Side-chain swaps in an antibody Fv against a clostridial PTS subunit IIB

A surface rich in lysine, aspartate, glutamate and glutamine is hard to bind, because its side chains are already well served by water and a binder must replace the interactions it displaces. The site considered here, on the PTS sugar transporter subunit IIB from Clostridia, posed that problem: it was largely helical and polar, with a few aliphatic residues among the charges. Nothing was tested at the bench, and all structures and effects on binding were computed predictions.

Target sequence: MAKRYTILCACGSSIATSTMVAAKLNDLLQKNNIEATIKKTTYGELDKEVKQLNPDLILSSTNLKEDFGVPCLNALPYLTGVGRAQLDQQILDILKELDK

Starting Fv: VH: EVKLHQSGAELVNPGASVKISCKAPGYTFKWLGMEWVKQRPGHGLEWIGEIRPHRGKINYNEKFKDKATFTADTSSNTAYMQLSSLTSDDSAVYYCAKASFAYWGQGTTVTVSS VL: DIELTQSPSSMYASLGERVTITCKASQDIKNYLNWFQQKPGKSPKTLIYHSDSLNDGVPSRFSGSGSGQDYSLIISSLEFEDMGIYYCLQYYGDPSTFGGGTKLELK

Co-folded model of the target and the binder:
């Protein structure tokens, strides 16, 4: 059975950054035939969105201080291009574990 | 670019135990799997197992389940592998790797004396 | 356990030559296959992840391909610094397993 994931992409006050993160994430997911709902949000809305959506993974453009009980990765490599391959591998590692 | 840092080389007596440490970047430490790998000349690379610090979930290769014990300390972002009842067959280089082998430690040489 | 059969076990090649190393899995591993390079006395270095994705900082002369049970690492034009041992790894099944290695030496 194919599992559908819910992934949040969070950024500061503007959705432009989370849009770029979501686009890069979608490229990775499509290449790997992974189905997911990708939601974009801001840090101000993040606590509310986590409670409403119960996501499997949060990608944030910065290190979050709050522990939401959900895996959180820093997605800055998708914005800068530095360390992108390692971020891909981190995402795939988490999703593979969730599929167990 | 990101590196895992392992503890230094060990020279130990047969029958003893050794504990190898592996320090990782802190922000993601608990979410990502930590793998352990054994390398001996003539025997290639062998997967020992994995720990996921968040829930303490451990998956040992059956070959090593009576040899290796994994722990992790999220406060210091350090994973540990203890090898027990050491024999000459345990003399090897041991690596940690993280996030499905995205990162590798520098290796820890264990030498079991005669 | 999923067996990886890596070929050849060793080879000599000239600078500028195209080199192909293969890795055959005993069952479908869904592209969960990495390629590593290891130099003497050093830890493995990831070249290719998930069958065909180039790791950061790896020269573009390296590429990976394959799906299902059959995977390849390709060096389009061999350079002096490419000498070493190459390993494949599958991490689809439990336990994860490595290929036997390919020692690549320059003529």
């Amino acid at each position: 059975m194919a599992k559908r994931y819910t992934i949040l992409c969070a950024c500061g006050s503007s959705i432009a950054t989370s849009t770029m993160v979501a686009a890069k994430l979608n490229d990775l997911l499509q290449k790997n035939n992974i189905e997911a709902t990708i939601k974009k949000t801001t840090y101000g809305e993040l606590d509310k969105e986590v409670k409403q959506l119960n996501p499997d993974l949060i990608l944030s453009s910065t290190n979050l201080k709050e522990d939401f009980g959900v895996p959180c990765l820093n997605a800055l490599p998708y914005l800068t291009g530095v360390g992108r391959a390692q971020l891909d591998q981190q995402i795939l590692d988490i999703l593979k574990e969730l599929d167990k | 670019e990101v590196k895992l840092h392992q503890s230094g080389a060990e020279l130990v007596n047969p029958g003893a135990s050794v504990k190898i440490s592996c320090k990782a970047p802190g922000y993601t430490f608990k979410w990502l799997g930590m793998e352990w790998v054994k390398q001996r000349p003539g025997h290639g690379l062998e997967w020992i197992g994995e720990i996921r610090p968040h829930r303490g979930k451990i998956n040992y290769n059956e070959k090593f389940k009576d040899k290796a014990t994994f722990t992790a300390d999220t406060s210091s972002n350090t994973a540990y592998m203890q090898l027990s009842s050491l024999t000459s067959d345990d003399s090897a280089v041991y690596y940690c790797a993280k996030a499905s082998f995205a990162y590798w430690g520098q290796g820890t040489t264990v030498t079991v004396s005669s | 356990d999923i067996e990886l059969t890596q070929s050849p076990s060793s080879m000599y090649a000239s600078l500028g030559e195209r080199v192909t190393i293969t890795c055959k899995a005993s069952q479908d591993i869904k592209n969960y296959l990495n390629w590593f390079q290891q130099k003497p006395g050093k830890s493995p270095k990831t070249l290719i992840y998930h069958s065909d994705s180039l790791n950061d900082g790896v020269p573009s002369r390296f590429s990976g391909s394959g799906s299902g049970q059959d995977y390849s690492l390709i060096i389009s034009s061999l350079e002096f610094e490419d000498m070493g041992i190459y390993y494949c790894l599958q991490y689809y099944g439990d336990p994860s397993t490595f290929g036997g290695g390919t020692k690549l030496e320059l003529k």

Numbering runs sequentially along each chain and follows no antibody scheme. Binder residues are marked VH or VL, and unmarked residues belong to the target. Each variant was made from the running best, initially the starting Fv, and compared with it.

The first swap was VL D56→E in CDR-L2, where the aspartate hydrogen-bonded to the backbone of target G83, R84 and A85. Predicted binding deteriorated sharply, and the variant could not be placed reliably on the target. Those residues lie at the start of a helix, where exposed backbone amides suit a negative charge, so the extra methylene may have pushed the carboxylate out of position.

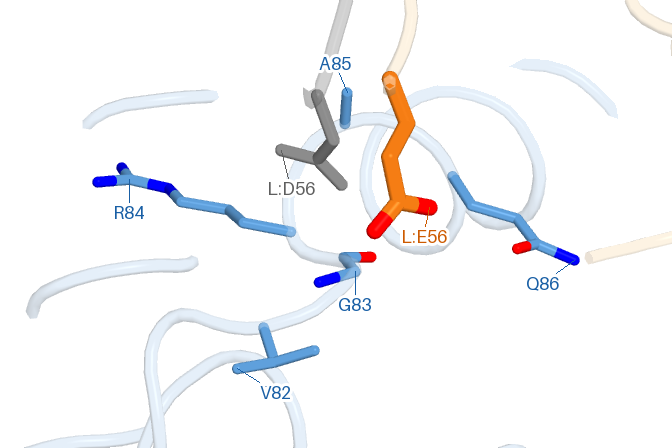
VL D56→E near target G83, R84 and A85, with the old side chain in gray, the new one in orange and target residues in blue. Throughout, dashed lines are the polar contacts of just the one model drawn; the text follows the consensus of the predictions, so the two can differ.

VH Y103→D replaced a CDR-H3 tyrosine that lay against Q86 and hydrogen-bonded to Q90. With this swap the modelled complex was much weaker, and no dependable binding geometry emerged. A short, charged aspartate probably could neither cover Q86 nor reach Q90.

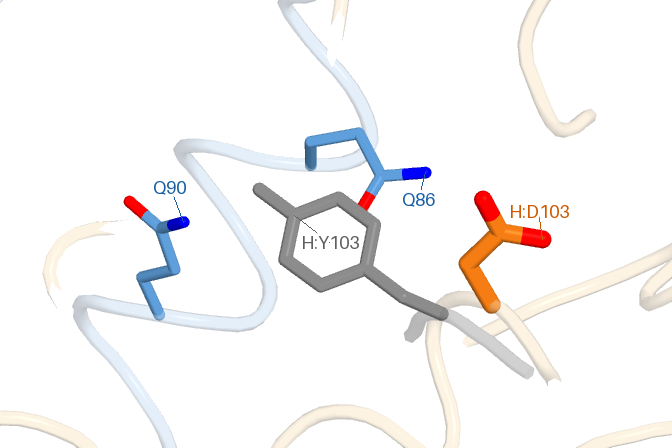
VH Y103→D with target Q86 and Q90.

VL D56→N exchanged the aspartate at the G83 to A85 backbone for its neutral amide. The computed verdict was strongly unfavorable, and the position of the Fv was uncertain. Since glutamate had kept the charge and asparagine kept the size, this position appeared to need both.

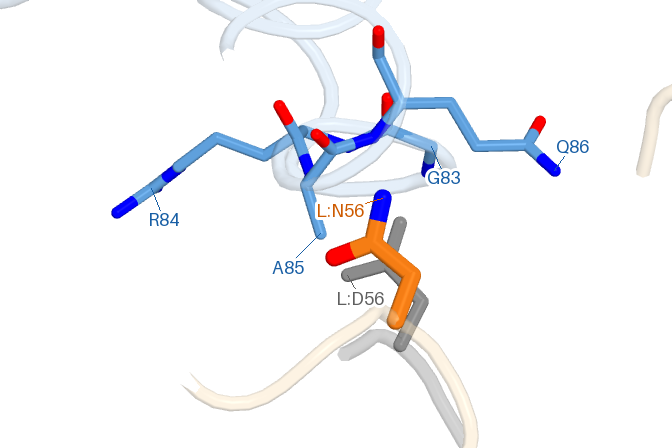
VL D56→N, superimposed on the earlier design's pose, beside target G83 to Q86.

VL Y49→R altered a framework tyrosine that rested on A85, D88 and Q89 and hydrogen-bonded to D88. According to the structural model, the swap greatly decreased binding, leaving no credible arrangement of the complex. Arginine could in principle pair with D88, but it likely made a poor substitute for a flat ring lying along the helix.

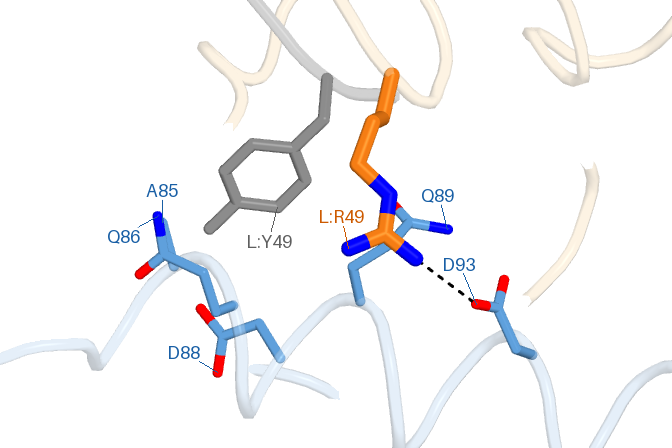
VL Y49→R with target A85, D88 and Q89.

VH T28→E changed a CDR-H1 threonine in contact with L73. Predicted binding improved, and the variant became the running best. The glutamate also touched L73 and found no new partner, so the contacts did not explain the gain.

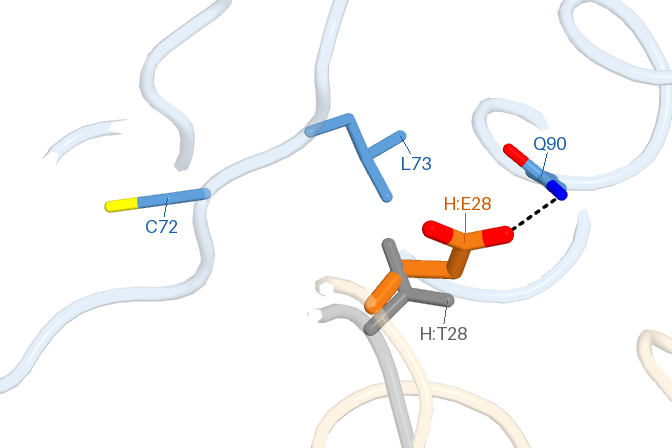
VH T28→E near target C72, L73 and Q90.

The next variant combined VH Y27→D with VL Y32→R/L54→G/D56→Y. In the running best, VH Y27 of CDR-H1 contacted N63, L64, C72, L73 and N74, with a hydrogen bond to the L64 backbone. VL Y32 of CDR-L1 touched M1 and K96, VL L54 grazed A85, and VL D56 bonded to the backbone of A85 and Q86. With these swaps the predicted complex was much weaker. VH D27 had no lasting contact, VL R32 bonded to the backbone of target N32, and VL G54 and VL Y56 only brushed A85. Loss of VL D56 was a plausible cause, given the single swaps there, although the effects could not be separated.

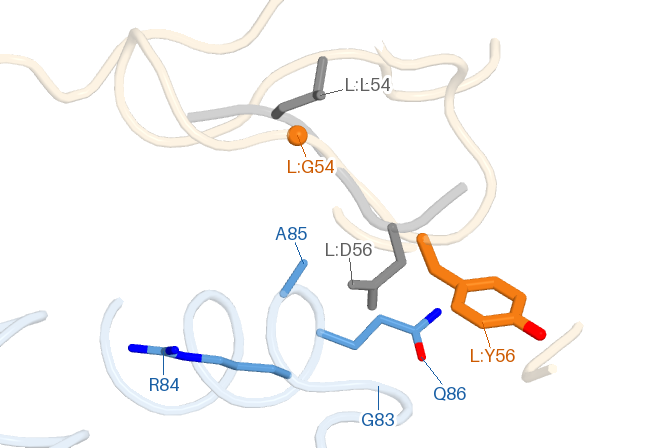
VL L54→G/D56→Y beside target G83 to Q86.

VH Y27→I replaced the same tyrosine, with its contacts around L64 and L73, on its own. The computed verdict was favorable, and the swap joined VH T28→E in the running best. The isoleucine made no persistent contact with the target. Elsewhere, VL D56 traded a backbone bond at Q86 for one at R84, and VH V2 left Q86. The tyrosine's contacts were evidently dispensable, but the remaining ones gave no clear reason for the improvement.

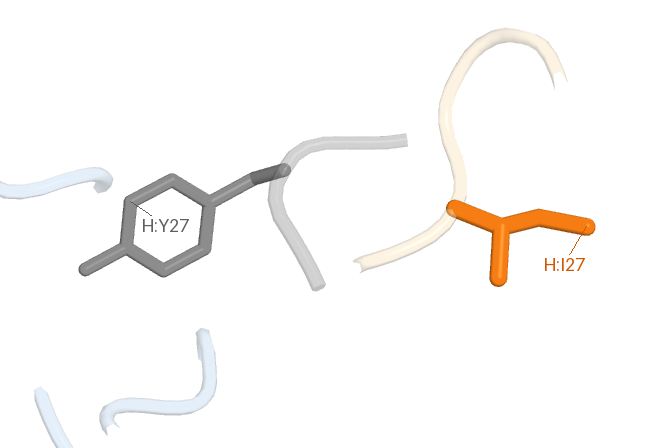
VH Y27→I, with the old binder superimposed on the new pose and no target residue near enough to draw.

In VL S51→T/S53→Y/G93→K/P95→T, spanning CDR-L2 and CDR-L3, the only old residue that engaged the target was VL S53, hydrogen-bonded to K31. In the model this set increased binding, and all four swaps were carried forward in the running best. VL Y53 lay against L28 and K31 and hydrogen-bonded to target N32. VL K93 skimmed K96 and K100, and neither threonine held a contact. The tyrosine was the likeliest contributor, since its ring can cover nonpolar atoms while its hydroxyl meets an amide, but no variant isolated it.

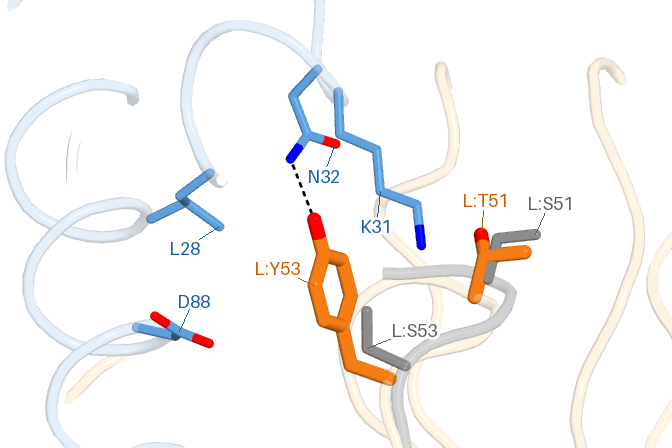
VL S51→T/S53→Y with target L28, K31 and N32.

VH W31→Y was then combined with VL D52→L/Y92→W/D94→N. VH W31 in CDR-H1 had covered the G69, V70 and P71 loop, and VL Y92 had grazed K96. VL D52 in CDR-L2 and VL D94 in CDR-L3 had formed salt bridges with K31 and K100, respectively. Predicted binding deteriorated. VH Y31 bonded to the backbone of G69 and V70, and VL N94 hydrogen-bonded to K100, while VL L52 and VL W92 were disengaged. The new hydrogen bonds may not have repaid the lost charge pairing, though no one swap could be blamed.

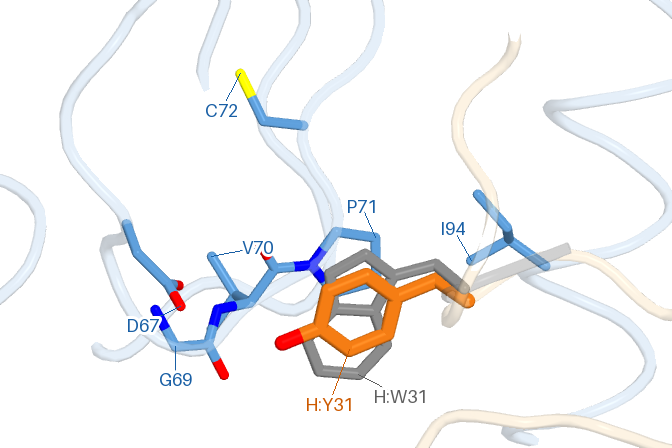
VH W31→Y at target G69, V70 and P71.

Another variant joined VH A99→V/Y103→F to VL D52→S/Y53→F. VH A99 in CDR-H3 had touched Q90, VH Y103 and VL Y53 had hydrogen-bonded to Q90 and N32, respectively, and VL D52 had paired with K31. Once these swaps were introduced, the modelled complex was far weaker. VH V99 reached Q89, Q90 and D93, and both phenylalanines stayed against the target, but the tyrosine hydrogen bonds and the salt bridge were gone. Taken together, this suggested that added nonpolar contact did not make up for the polar interactions removed.

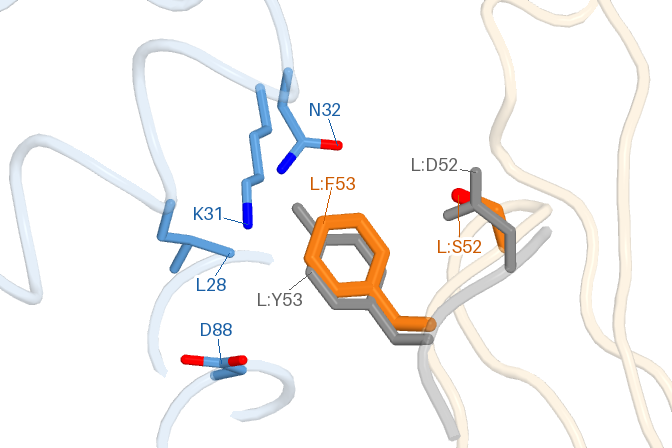
VL D52→S/Y53→F with target L28, K31 and N32.

VH G33→S/F101→L was paired with VL D52→E/Y92→W. VH G33 in CDR-H1 had bonded to D93 through its backbone and VL D52 had bridged to K31, while VH F101 and VL Y92 had made marginal contact with Q89 and K96. The predicted effect on binding was strongly unfavorable. VH S33 kept the backbone bond and added another hydrogen bond to D93, VH L101 lost touch with the target, and VL W92 remained marginal. VL E52 scarcely reached K31 despite keeping the charge. The lost salt bridge, crowding near D93 or altered packing within the Fv could each have contributed.

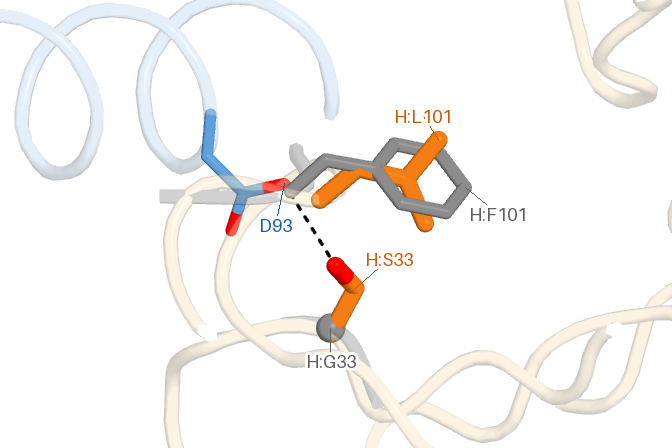
VH G33→S/F101→L with target D93.

VL H50→F replaced a CDR-L2 histidine that hydrogen-bonded to target N32 and leaned on L92. According to the model, the swap decreased binding. Phenylalanine touched both residues but could not form the hydrogen bond, which probably accounted for the loss.

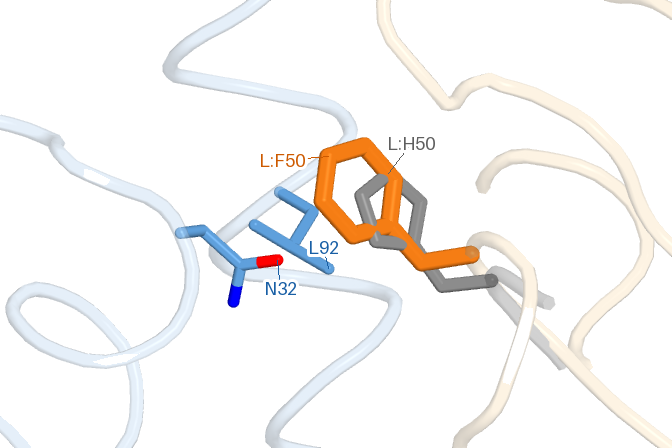
VL H50→F with target N32 and L92.

VL Y49→Q returned to the framework tyrosine that lay across A85, D88 and Q89. Predicted binding deteriorated greatly. Glutamine retained only the Q89 contact, and VH A102 also came away from Q86 and Q89. As with arginine, a flexible polar side chain seemed unable to supply the ring's broad surface together with its hydrogen bond to D88.

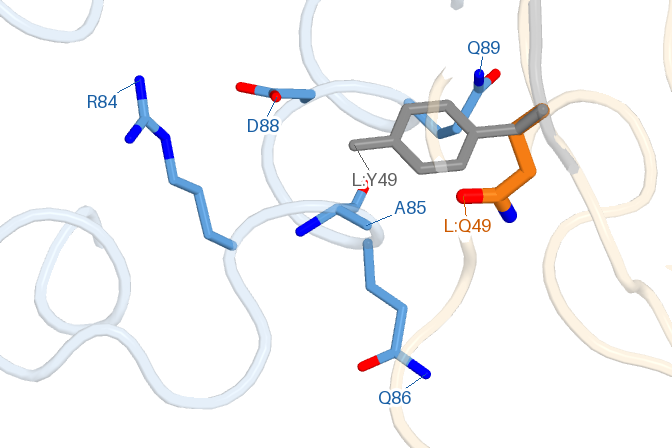
VL Y49→Q near target A85, D88 and Q89.

VH L32→V shortened a CDR-H1 leucine seated against Q90, D93 and I94. With valine there, the computed complex was much weaker. Only the I94 contact survived, and VL D94 now sat near the like charge of E97. Leucine's extra reach was probably needed to span neighboring turns of the helix.

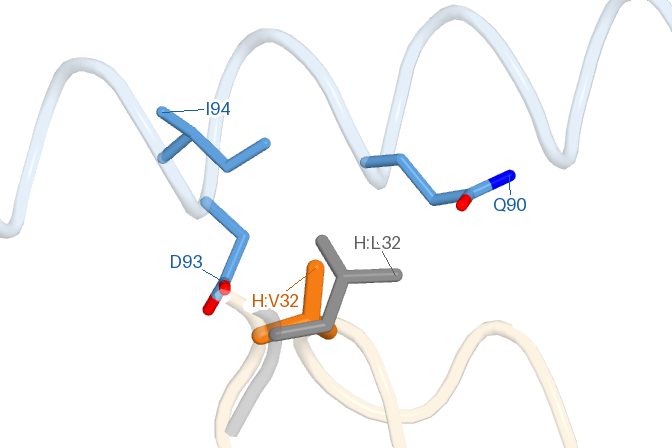
VH L32→V with target Q90, D93 and I94.

VH S100→G removed a CDR-H3 side chain that hydrogen-bonded to D93. The modelled verdict was unfavorable. Glycine made only glancing contact with Q89 and D93, and new contacts from VL Y91 and VL K93 to target K96 did not compensate. The missing hydroxyl, perhaps with added loop flexibility, was the likely cause.

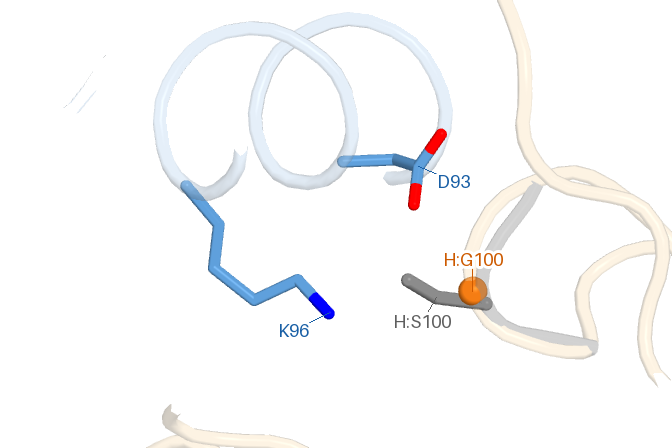
VH S100→G with target D93 and K96.

VL S96→Y enlarged a CDR-L3 serine that had no stable contact with the target. In the structural model, binding was essentially unaffected, and the swap was not kept. The tyrosine did hydrogen-bond to target K96, but a bond to a flexible, well-hydrated lysine may have been worth little more than the water it displaced.

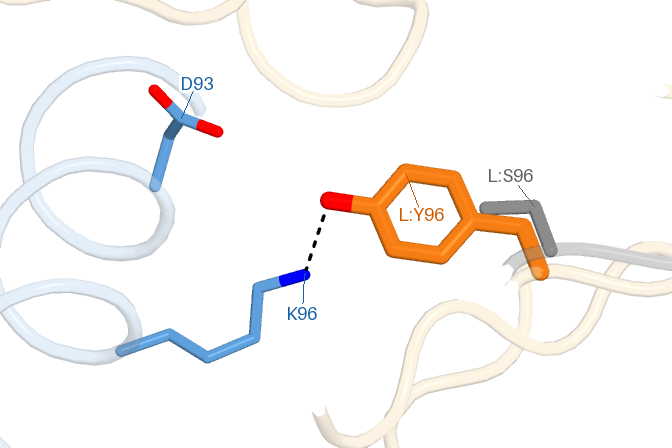
VL S96→Y near target D93 and K96.

The best design overall carried VH Y27→I/T28→E and VL S51→T/S53→Y/G93→K/P95→T. It was predicted to bind far better than the starting Fv, and its interface was modelled with confidence.

Final Fv: VH: EVKLHQSGAELVNPGASVKISCKAPGIEFKWLGMEWVKQRPGHGLEWIGEIRPHRGKINYNEKFKDKATFTADTSSNTAYMQLSSLTSDDSAVYYCAKASFAYWGQGTTVTVSS VL: DIELTQSPSSMYASLGERVTITCKASQDIKNYLNWFQQKPGKSPKTLIYHTDYLNDGVPSRFSGSGSGQDYSLIISSLEFEDMGIYYCLQYYKDTSTFGGGTKLELK

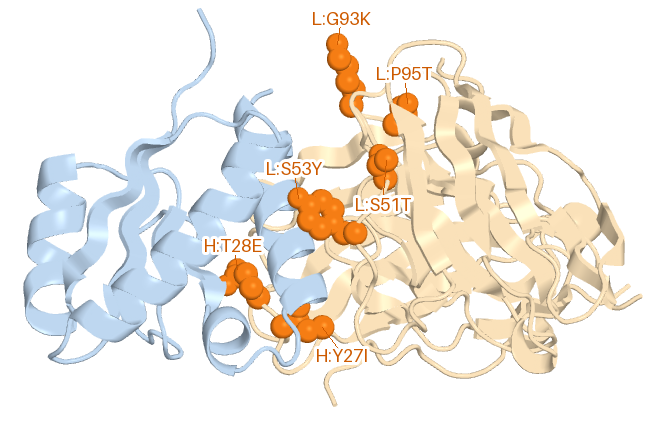
The whole final complex, with the target in pale blue, the binder in pale orange and side chains that differ from the start as orange spheres.

Overall, the predictions favored a binder that followed the target helix from R84 to E97 with closely fitted side chains. Single swaps supported a short carboxylate at VL 56 for the start of the helix, tyrosines at VL 49 and VH 103 for the stretch from A85 to Q90, a leucine at VH 32 reaching from Q90 to I94, and a small hydroxyl at VH 100 for D93. They also supported a hydrogen-bonding ring at VL 50 for target N32 and, for unclear reasons, isoleucine at VH 27 and glutamate at VH 28. Combined swaps pointed less firmly to tyrosine at VL 53 and to aspartates at VL 52 and VL 94, facing K31 and K100. The salt bridges from VH K30 to D67, VH R52 to D93 and E97, and VH K57 to E97 were present in both the starting and final designs but were not probed.

The predictions argued against changing the length or charge of VL D56, shortening VH L32, exchanging VL Y49 or VH Y103 for nonaromatic polar residues, and giving up an established hydrogen bond for nonpolar contact alone. An added hydrogen bond was not in itself enough to improve predicted binding.